The target is a bacterial PIN domain-containing protein.

Target sequence: MRILLDTHVLLWSLGQPEHLPRDQRDTLCRRENEVYFSAASIWEIAIKTGLKRFGFNCRPDDIAAAARETGFTELPVLARQASQVAQLPPIHGDPFDRLLIAQAMTVRATFVTADAMLWRYGALVQVI

Starting antibody Fv, numbered sequentially along each chain: VH: EVQLQQSGTVLARPGASVKMSCEASGYIFEYDWMHWVKQRPGQGLEWIGAIGIENGTTSYIQKFKGKAKLTAVTSTTSVYMELSSLTNEDSAVYYCTLPTVLEDPTYWGQGTLVTVSA VL: EIVLTQSPVTLSVTPGDSVSLSCRASRDIEYMVHWFQQTSHESPRLLIKYASELVSGIPSRFSGSGSGTDFTLSINSVETEDFGMYFCQQVYELPLTFGGGTKLEIK

Computed backbone of the complex, before any changes:
Amino acid sequence: MRILLDTHVLLWSLGQPEHLPRDQRDTLCRRENEVYFSAASIWEIAIKTGLKRFGFNCRPDDIAAAARETGFTELPVLARQASQVAQLPPIHGDPFDRLLIAQAMTVRATFVTADAMLWRYGALVQVI
Amino acid sequence: EVQLQQSGTVLARPGASVKMSCEASGYIFEYDWMHWVKQRPGQGLEWIGAIGIENGTTSYIQKFKGKAKLTAVTSTTSVYMELSSLTNEDSAVYYCTLPTVLEDPTYWGQGTLVTVSA
Amino acid sequence: EIVLTQSPVTLSVTPGDSVSLSCRASRDIEYMVHWFQQTSHESPRLLIKYASELVSGIPSRFSGSGSGTDFTLSINSVETEDFGMYFCQQVYELPLTFGGGTKLEIK
Repeated sequence: MRILLDTHVLLWSLGQPEHLPRDQRDTLCRRENEVYFSAASIWEIAIKTGLKRFGFNCRPDDIAAAARETGFTELPVLARQASQVAQLPPIHGDPFDRLLIAQAMTVRATFVTADAMLWRYGALVQVI
Repeated sequence: EVQLQQSGTVLARPGASVKMSCEASGYIFEYDWMHWVKQRPGQGLEWIGAIGIENGTTSYIQKFKGKAKLTAVTSTTSVYMELSSLTNEDSAVYYCTLPTVLEDPTYWGQGTLVTVSA
Repeated sequence: EIVLTQSPVTLSVTPGDSVSLSCRASRDIEYMVHWFQQTSHESPRLLIKYASELVSGIPSRFSGSGSGTDFTLSINSVETEDFGMYFCQQVYELPLTFGGGTKLEIK
């Protein structure tokens, strides 16, 4: 299955995997799953000042490199994906989450997040 | 306008299983959750679970894990709930509901009455 | 699971009275509460969404307020069609949960 990680889940998977539920950790390691990280998450990290991680500074370039080395595939932000944000219901105001959800819809991926309120965007959202 | 049409009254014996349906007509957002709610006579509402109409993803409240099973048929925009190992505690009206992602309103089916008796 | 506690369990009033119904959540759920009315053996109907937003077509005598853990449904000048059951529901997270209900009955 295709999986798109939100920014916090990405950071946890790379540096603090104990924050992930055990079954979610197992899912991310399965070879039949395509796990994506978005360029928008890298941009969010650059803006919000990074978190300390296992041997990594929260530098955007280092996070992107670590994600690729783990086997995650980068998802670029395309104009069609950005345009899809306008079709989302106005459930909350976080522009990064809204863009990530629009990208997940566009590529038909499950969006994995720790934000419980995002369930309302639809059944593509998996709350951990 | 969305309408939810549920299957008819079921009479069942203890230990049996029952499968009921909810068919949606009108505009349905492809990522919508179809929810199921139980109401015993003279009692309040209990949320059972929900299913993604297009992708079949399910969520259940703990009390109904193993009791209720939700499935979906995308081509007809239909959702099914199967209740297993029936007891008289399962005698209730069961509603499907569709709180659309887009706004308003929460739509409710007319309910399916299940009666379990020996 | 988030527990919603509604009070009072039963409220007996005369048409024309104004009333307030309480819903208390077991933890902070922001404004993520819906209020439903069920006036017979019919399906519930949504009155208030997100604590305070009146649903289109619902009479203006209904209003909602509150945030965090304490929520109130108010009915200004109760009418005869308003008697029945009222339920709050949290929509903050799955699994969703309902309060136990308040019965509004004629005195």

All structures and binding outcomes here are computed predictions, and none comes from an experiment.

The first mutant combines heavy Thr57Gln in CDR-H2 with heavy Pro99Ile in CDR-H3. Thr57 only grazes target Ala123, and Pro99 has no lasting contact. Does predicted binding drop relative to the starting design?

No, it climbs, and this mutant becomes the template, the best design so far on which further substitutions are made. Gln57 hydrogen-bonds to the backbone of target Ala123 and Val125, while Ile99 brushes target Trp119. Glutamine's longer reach may help, though either substitution could account for the gain.

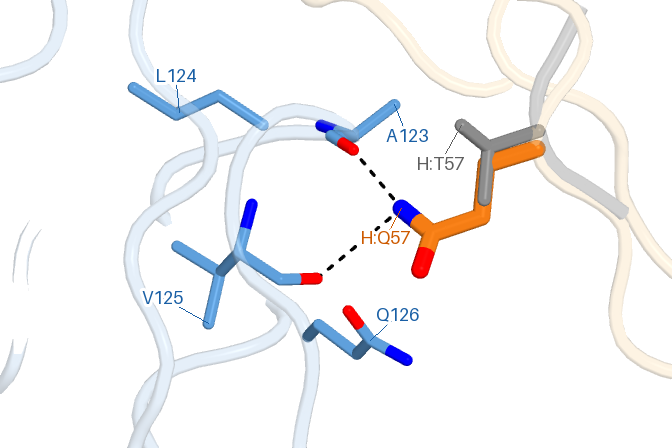
Heavy Thr57Gln beside target Ala123 to Gln126, with the old side chain gray, the new one orange and the target's residues blue. Here and below, any dashes link polar atoms that lie close in one sampled model; the discussion ignores those that don't recur across predictions.

Heavy Thr100Pro replaces a CDR-H3 residue with no stable target contact. Is predicted binding better than the template's, worse, or the same?

Better, so Pro100 joins the template. Its backbone forms a hydrogen bond with target Arg120. Proline restricts backbone motion and may hold the loop in a shape that suits this bond.

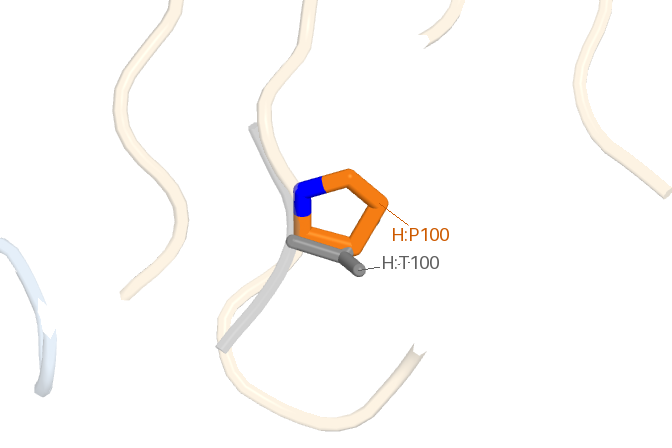
Heavy Thr100Pro, with no target residue near enough to be drawn.

Light Leu96 in CDR-L3 rests against target Trp119. Would you estimate that Leu96Asp improves, impairs or maintains binding?

It likely impairs binding severely, and the template stands. Asp96 still touches Trp119 and gains a salt bridge with target Arg120, but backbone hydrogen bonds from heavy Pro100 to Arg120 and light Val91 to Trp119 disappear. Burying a charge beside the tryptophan probably costs more than the salt bridge repays.

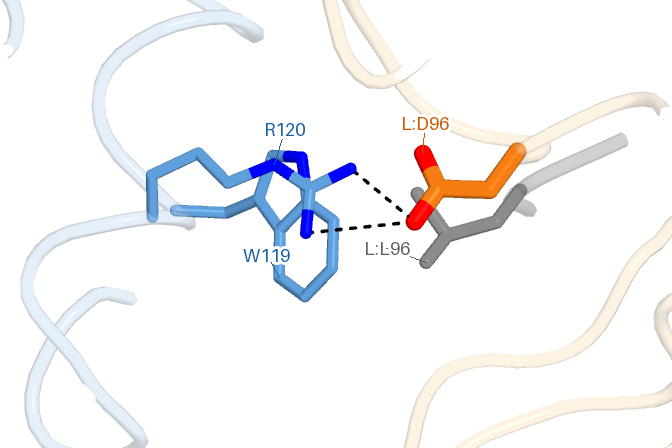
Light Leu96Asp with target Trp119 and Arg120.

Suppose you are considering ordering heavy Phe29Leu with heavy Asp32Gln, both in CDR-H1. Phe29 leans on target Met105, and Asp32 skims target Ala123. Is this mutant expected to bind better or worse than the template?

Worse, so neither substitution is kept. Neither new residue holds a contact, and heavy Tyr31 also loses Met105. Weaker aromatic packing on this methionine is a plausible cause, though the two effects cannot be separated.

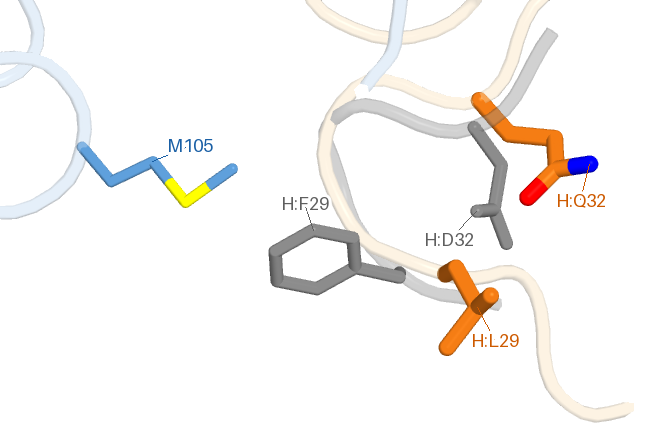
Heavy Phe29Leu and Asp32Gln with target Met105.

Heavy Tyr31 in CDR-H1 packs against target Met105, Gly122 and Leu124 and shares a backbone hydrogen bond with Ala123. Light Leu94 in CDR-L3 touches target Trp119. Is heavy Tyr31Leu with light Leu94Val a predicted downgrade?

Yes, a large one, and the template is unchanged. Leu31 keeps the backbone bond and Leu124 but loses Met105 and Gly122. Val94 retains Trp119 and adds contacts with target Ala116 and Val127. The missing ring may outweigh those additions, but either substitution could be at fault.

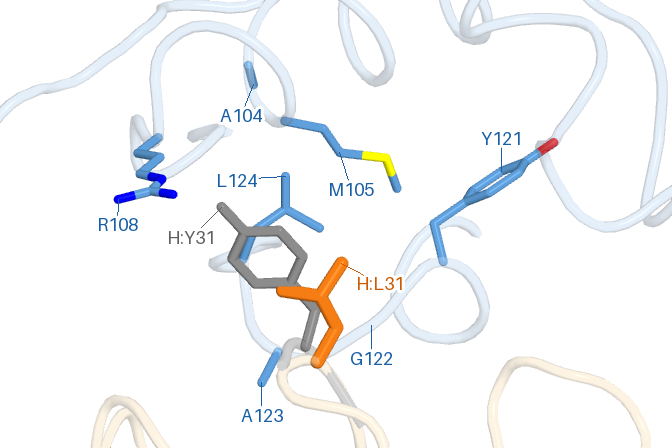
Heavy Tyr31Leu among target residues including Met105, Gly122, Ala123 and Leu124.

Now judge heavy Asp32Pro with heavy Val101Ala. Asp32 grazes target Ala123, while Val101 in CDR-H3 lies against target Tyr121 and hydrogen-bonds to Arg120 through its backbone. Does modelled binding drop?

Yes, it drops, and both are discarded. Pro32 still only grazes Ala123. Ala101 touches target Trp119 and Arg120 but gives up Tyr121 and the hydrogen bond, and heavy Phe29 and Tyr31 lose target Met105. Alanine may be too small, or proline may distort CDR-H1.

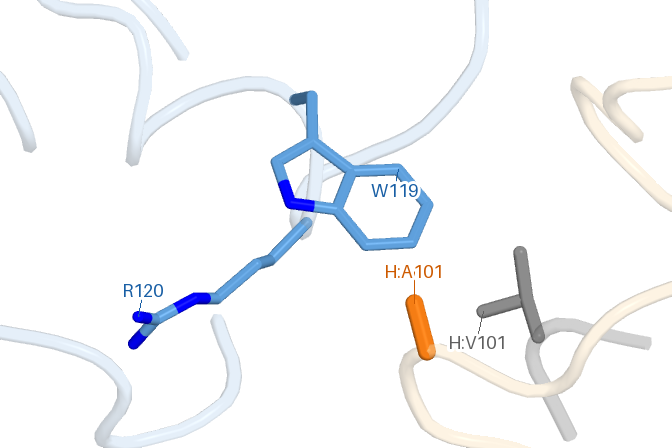
Heavy Val101Ala with target Trp119 and Arg120, the old binder laid onto the new pose.

Heavy Asp32Asn neutralizes the residue skimming target Ala123, and light Tyr92Arg replaces a CDR-L3 ring resting on target Met117. Is this mutant predicted to be better, worse or the same?

Worse, so the template stays. Asn32 remains marginal, while Arg92 keeps Met117 and makes a backbone hydrogen bond to target Trp119. Heavy Pro100 and light Tyr50 both lose their hydrogen bonds to target Arg120. Added positive charge near that arginine might contribute, but neither substitution is isolated.

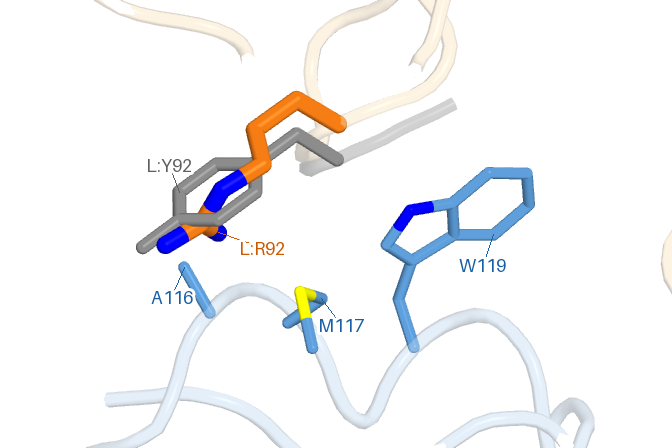
Light Tyr92Arg with target Ala116, Met117 and Trp119.

Heavy Tyr31Asp removes the ring on target Met105, Gly122 and Leu124, and heavy Gln57Asn shortens the side chain that bonds to the backbone of target Val125. Should the pair improve, impair or maintain binding?

It likely impairs binding greatly and is not carried forward. Asp31 retains only its backbone bond with target Ala123, and Asn57 bonds to Ala123 instead of Val125. A small charged group seems poorly suited to the nonpolar patch, although Asn57 may share the blame.

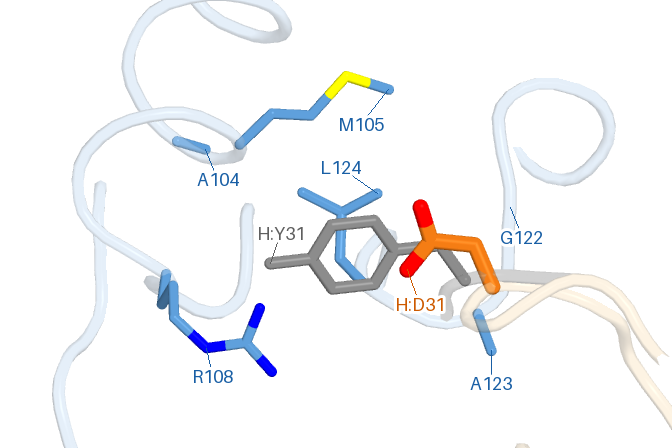
Heavy Tyr31Asp near target Met105, Arg108 and Gly122 to Leu124.

Light Leu94Met alters one of the side chains lying on target Trp119. If you ordered this mutant, would you expect it to bind better or worse?

Neither: predicted binding is about the same, and the template keeps Leu94. Met94 packs against Trp119 too, suggesting that a flexible hydrophobic side chain of similar size can do the same job.

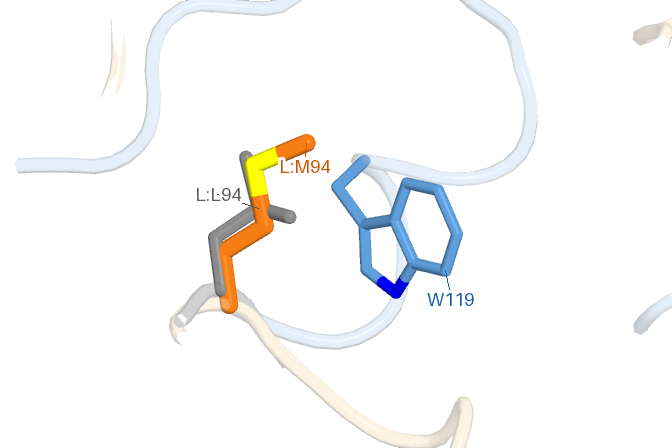
Light Leu94Met with target Trp119.

Heavy Gly52 in CDR-H2 makes only glancing contact with target Ala123. Should Gly52Phe be considered a predicted downgrade?

Yes, a severe one, and glycine stays. The mutant has no reliably predicted pose, so its contacts cannot be read. There may be no room for a ring here, or the loop may need glycine's backbone freedom.

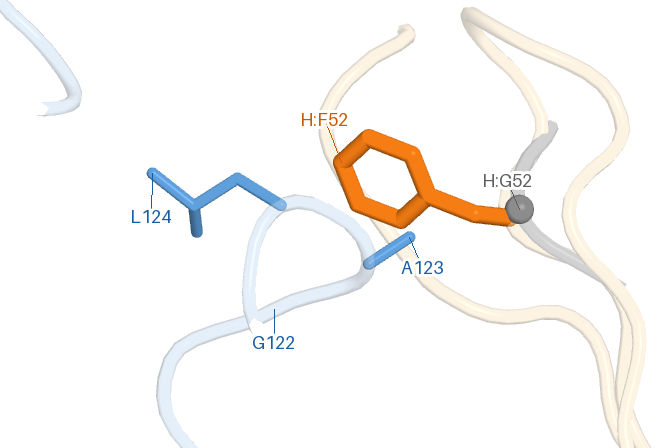
Heavy Gly52Phe laid onto the earlier design's pose, with target Gly122, Ala123 and Leu124.

Judge light Leu96Phe, which puts an aromatic ring where leucine meets target Trp119. Does computed binding drop?

Yes, sharply, and Leu96 remains. Where this mutant would sit on the target is uncertain. Taken with the aspartate result, this suggests a snug site that needs both nonpolar character and leucine's size and shape.

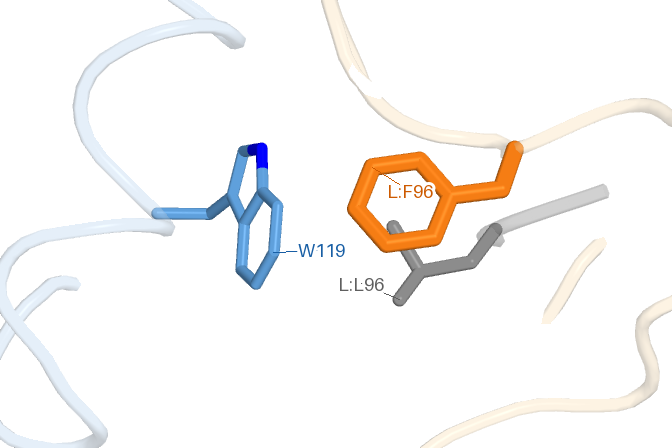
Light Leu96Phe with target Trp119.

In CDR-L3, light Tyr92 touches target Met117 and light Glu93 touches target Ala116. Is Tyr92Asn with Glu93Gln predicted to be better, worse or the same?

About the same, so the template is retained. Asn92 loses Met117 but hydrogen-bonds to target Trp119 through its backbone, and Gln93 stays on Ala116. Neither the ring nor the charge appears essential, unless the two effects cancel.

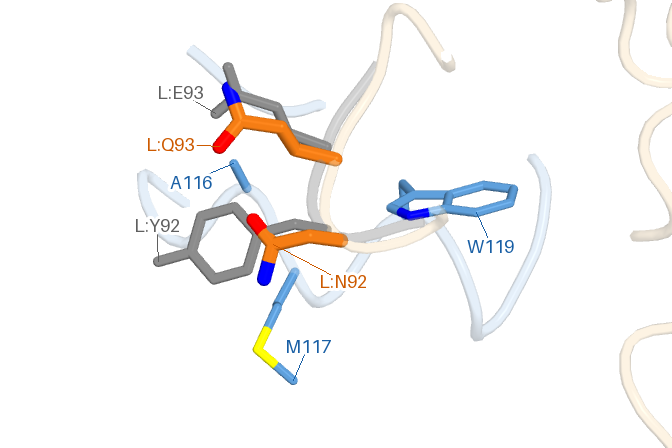
Light Tyr92Asn and Glu93Gln with target Ala116, Met117 and Trp119.

Heavy Asn55 in CDR-H2 hydrogen-bonds to the backbone of target Ala123. Would you estimate that Asn55Thr improves, impairs or maintains binding?

It likely maintains binding, and Asn55 stays. Thr55 makes an equivalent bond and also packs against Ala123. A small hydrogen-bond donor seems sufficient, whether amide or hydroxyl.

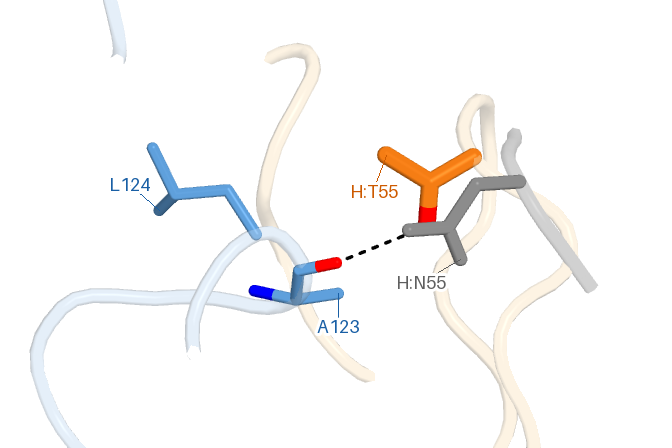
Heavy Asn55Thr with target Ala123 and Leu124.

You could order light Glu30Tyr with light Tyr31Ser, both in CDR-L1. Glu30 lies against target Met117, and Tyr31 hydrogen-bonds to the backbone of target Ile91. Is the mutant expected to bind better or worse?

Neither, it is about the same, and the template stands. Both new residues lack a persistent target contact, which suggests that the original two contacts contribute little.

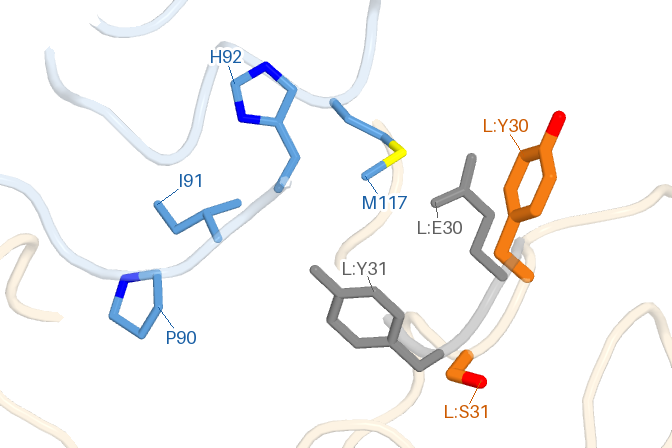
Light Glu30Tyr and Tyr31Ser with target Pro90, Ile91, His92 and Met117.

Heavy Tyr31Asn and light Tyr92Glu replace two rings, the first on target Met105, Gly122 and Leu124 and the second on target Met117. Is this a predicted downgrade?

Yes, and neither is adopted. Asn31 keeps Leu124 and the backbone bond with target Ala123 but loses Met105 and Gly122. Glu92 trades Met117 for a backbone bond to target Trp119. Since an earlier mutant tolerated losing light Tyr92, the heavy substitution is the likelier cause, though the glutamate's charge could matter.

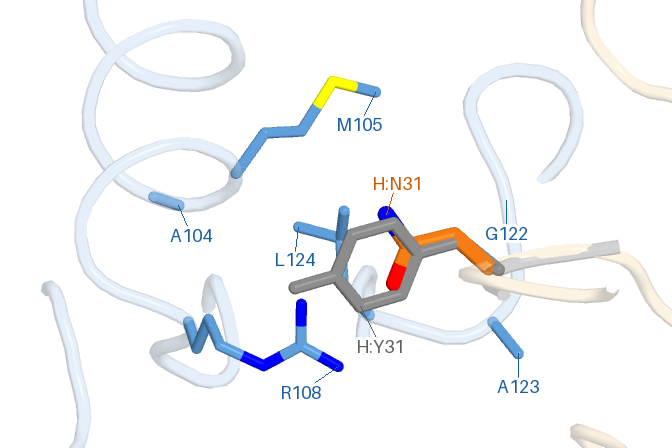
Heavy Tyr31Asn with target residues including Met105, Gly122, Ala123 and Leu124.

Judge heavy Tyr31Met on its own, which swaps the ring on target Met105, Gly122 and Leu124 for a flexible nonpolar chain. Does predicted binding drop?

Yes, it drops, and Tyr31 stays. Met31 holds Leu124 and the backbone bond with target Ala123 but loses Met105 and Gly122, as leucine, aspartate and asparagine did. This substitution isolates the position and suggests that tyrosine's broad ring spans the patch in a way hydrophobicity alone cannot match.

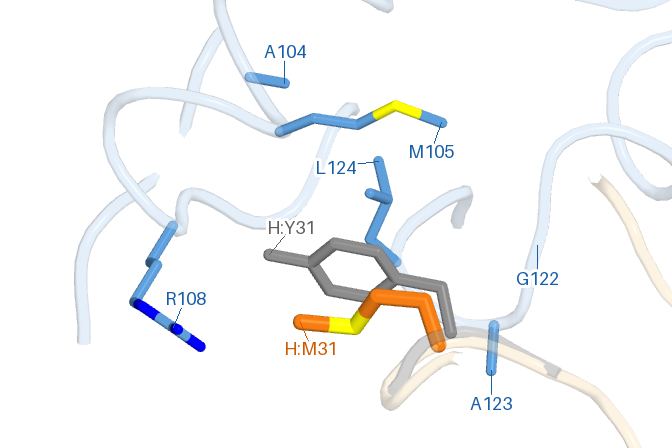
Heavy Tyr31Met near target Ala104, Met105, Arg108 and Gly122 to Leu124.

Heavy Gln57 hydrogen-bonds to the backbone of target Val125, and light Glu30 touches target Met117. Is heavy Gln57Phe with light Glu30Arg predicted to be better, worse or the same?

Better, and it becomes the template. Phe57 gives up the hydrogen bond and packs against Thr110 on a target strand, while Arg30 keeps the Met117 contact. The ring's packing may be worth more than the bond, but the charge reversal could also be responsible.

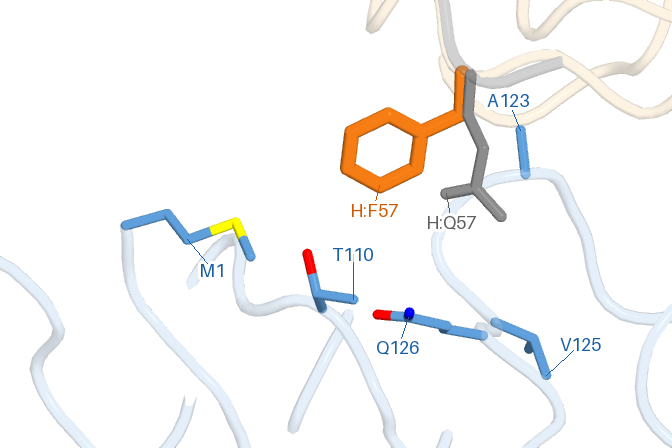
Heavy Gln57Phe with target Met1, Thr110, Ala123, Val125 and Gln126.

This last template is the best design overall. It differs from the start by heavy Thr57Phe, Pro99Ile and Thr100Pro and light Glu30Arg, and it is predicted to bind far better, with a confidently modelled interface.

Final sequence: VH: EVQLQQSGTVLARPGASVKMSCEASGYIFEYDWMHWVKQRPGQGLEWIGAIGIENGFTSYIQKFKGKAKLTAVTSTTSVYMELSSLTNEDSAVYYCTLIPVLEDPTYWGQGTLVTVSA VL: EIVLTQSPVTLSVTPGDSVSLSCRASRDIRYMVHWFQQTSHESPRLLIKYASELVSGIPSRFSGSGSGTDFTLSINSVETEDFGMYFCQQVYELPLTFGGGTKLEIK

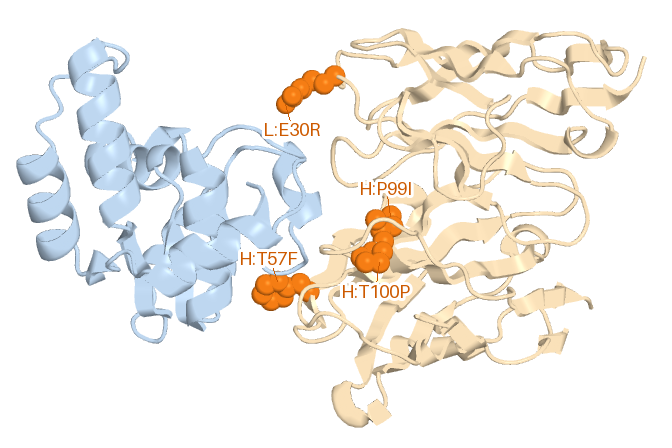
The final complex, with the target pale blue, the binder pale orange and the side chains that differ from the start as orange spheres.

The predictions favor a binder centered on target Trp119 to Leu124. Trp119 is surrounded by heavy Trp33 and His35 and light Leu94 and Leu96, with leucine preferred at light 96 and methionine acceptable at light 94. Target Arg120 takes hydrogen bonds from light Tyr50 and the backbone of heavy Pro100 and Val101, and proline at heavy 100 is the one gain traced to a single substitution.

The patch around target Met105 and Leu124 favors tyrosine at heavy 31, flanked by heavy Phe29 and by heavy Glu30, which pairs with target Arg108. Target Ala123 suits a small hydrogen-bond donor at heavy 55. Heavy Ile99, heavy Phe57 and light Arg30 belong to favored pairs, with their individual worth unknown, while light 30, 31, 92 and 93 appear to tolerate some variety.

The predictions argue against bulk at heavy 52, a negative charge or a ring at light 96, and smaller or nonaromatic replacements for heavy Tyr31. Changing heavy Asp32 also warrants caution, since every mutant that did so fared worse, although each carried a second substitution.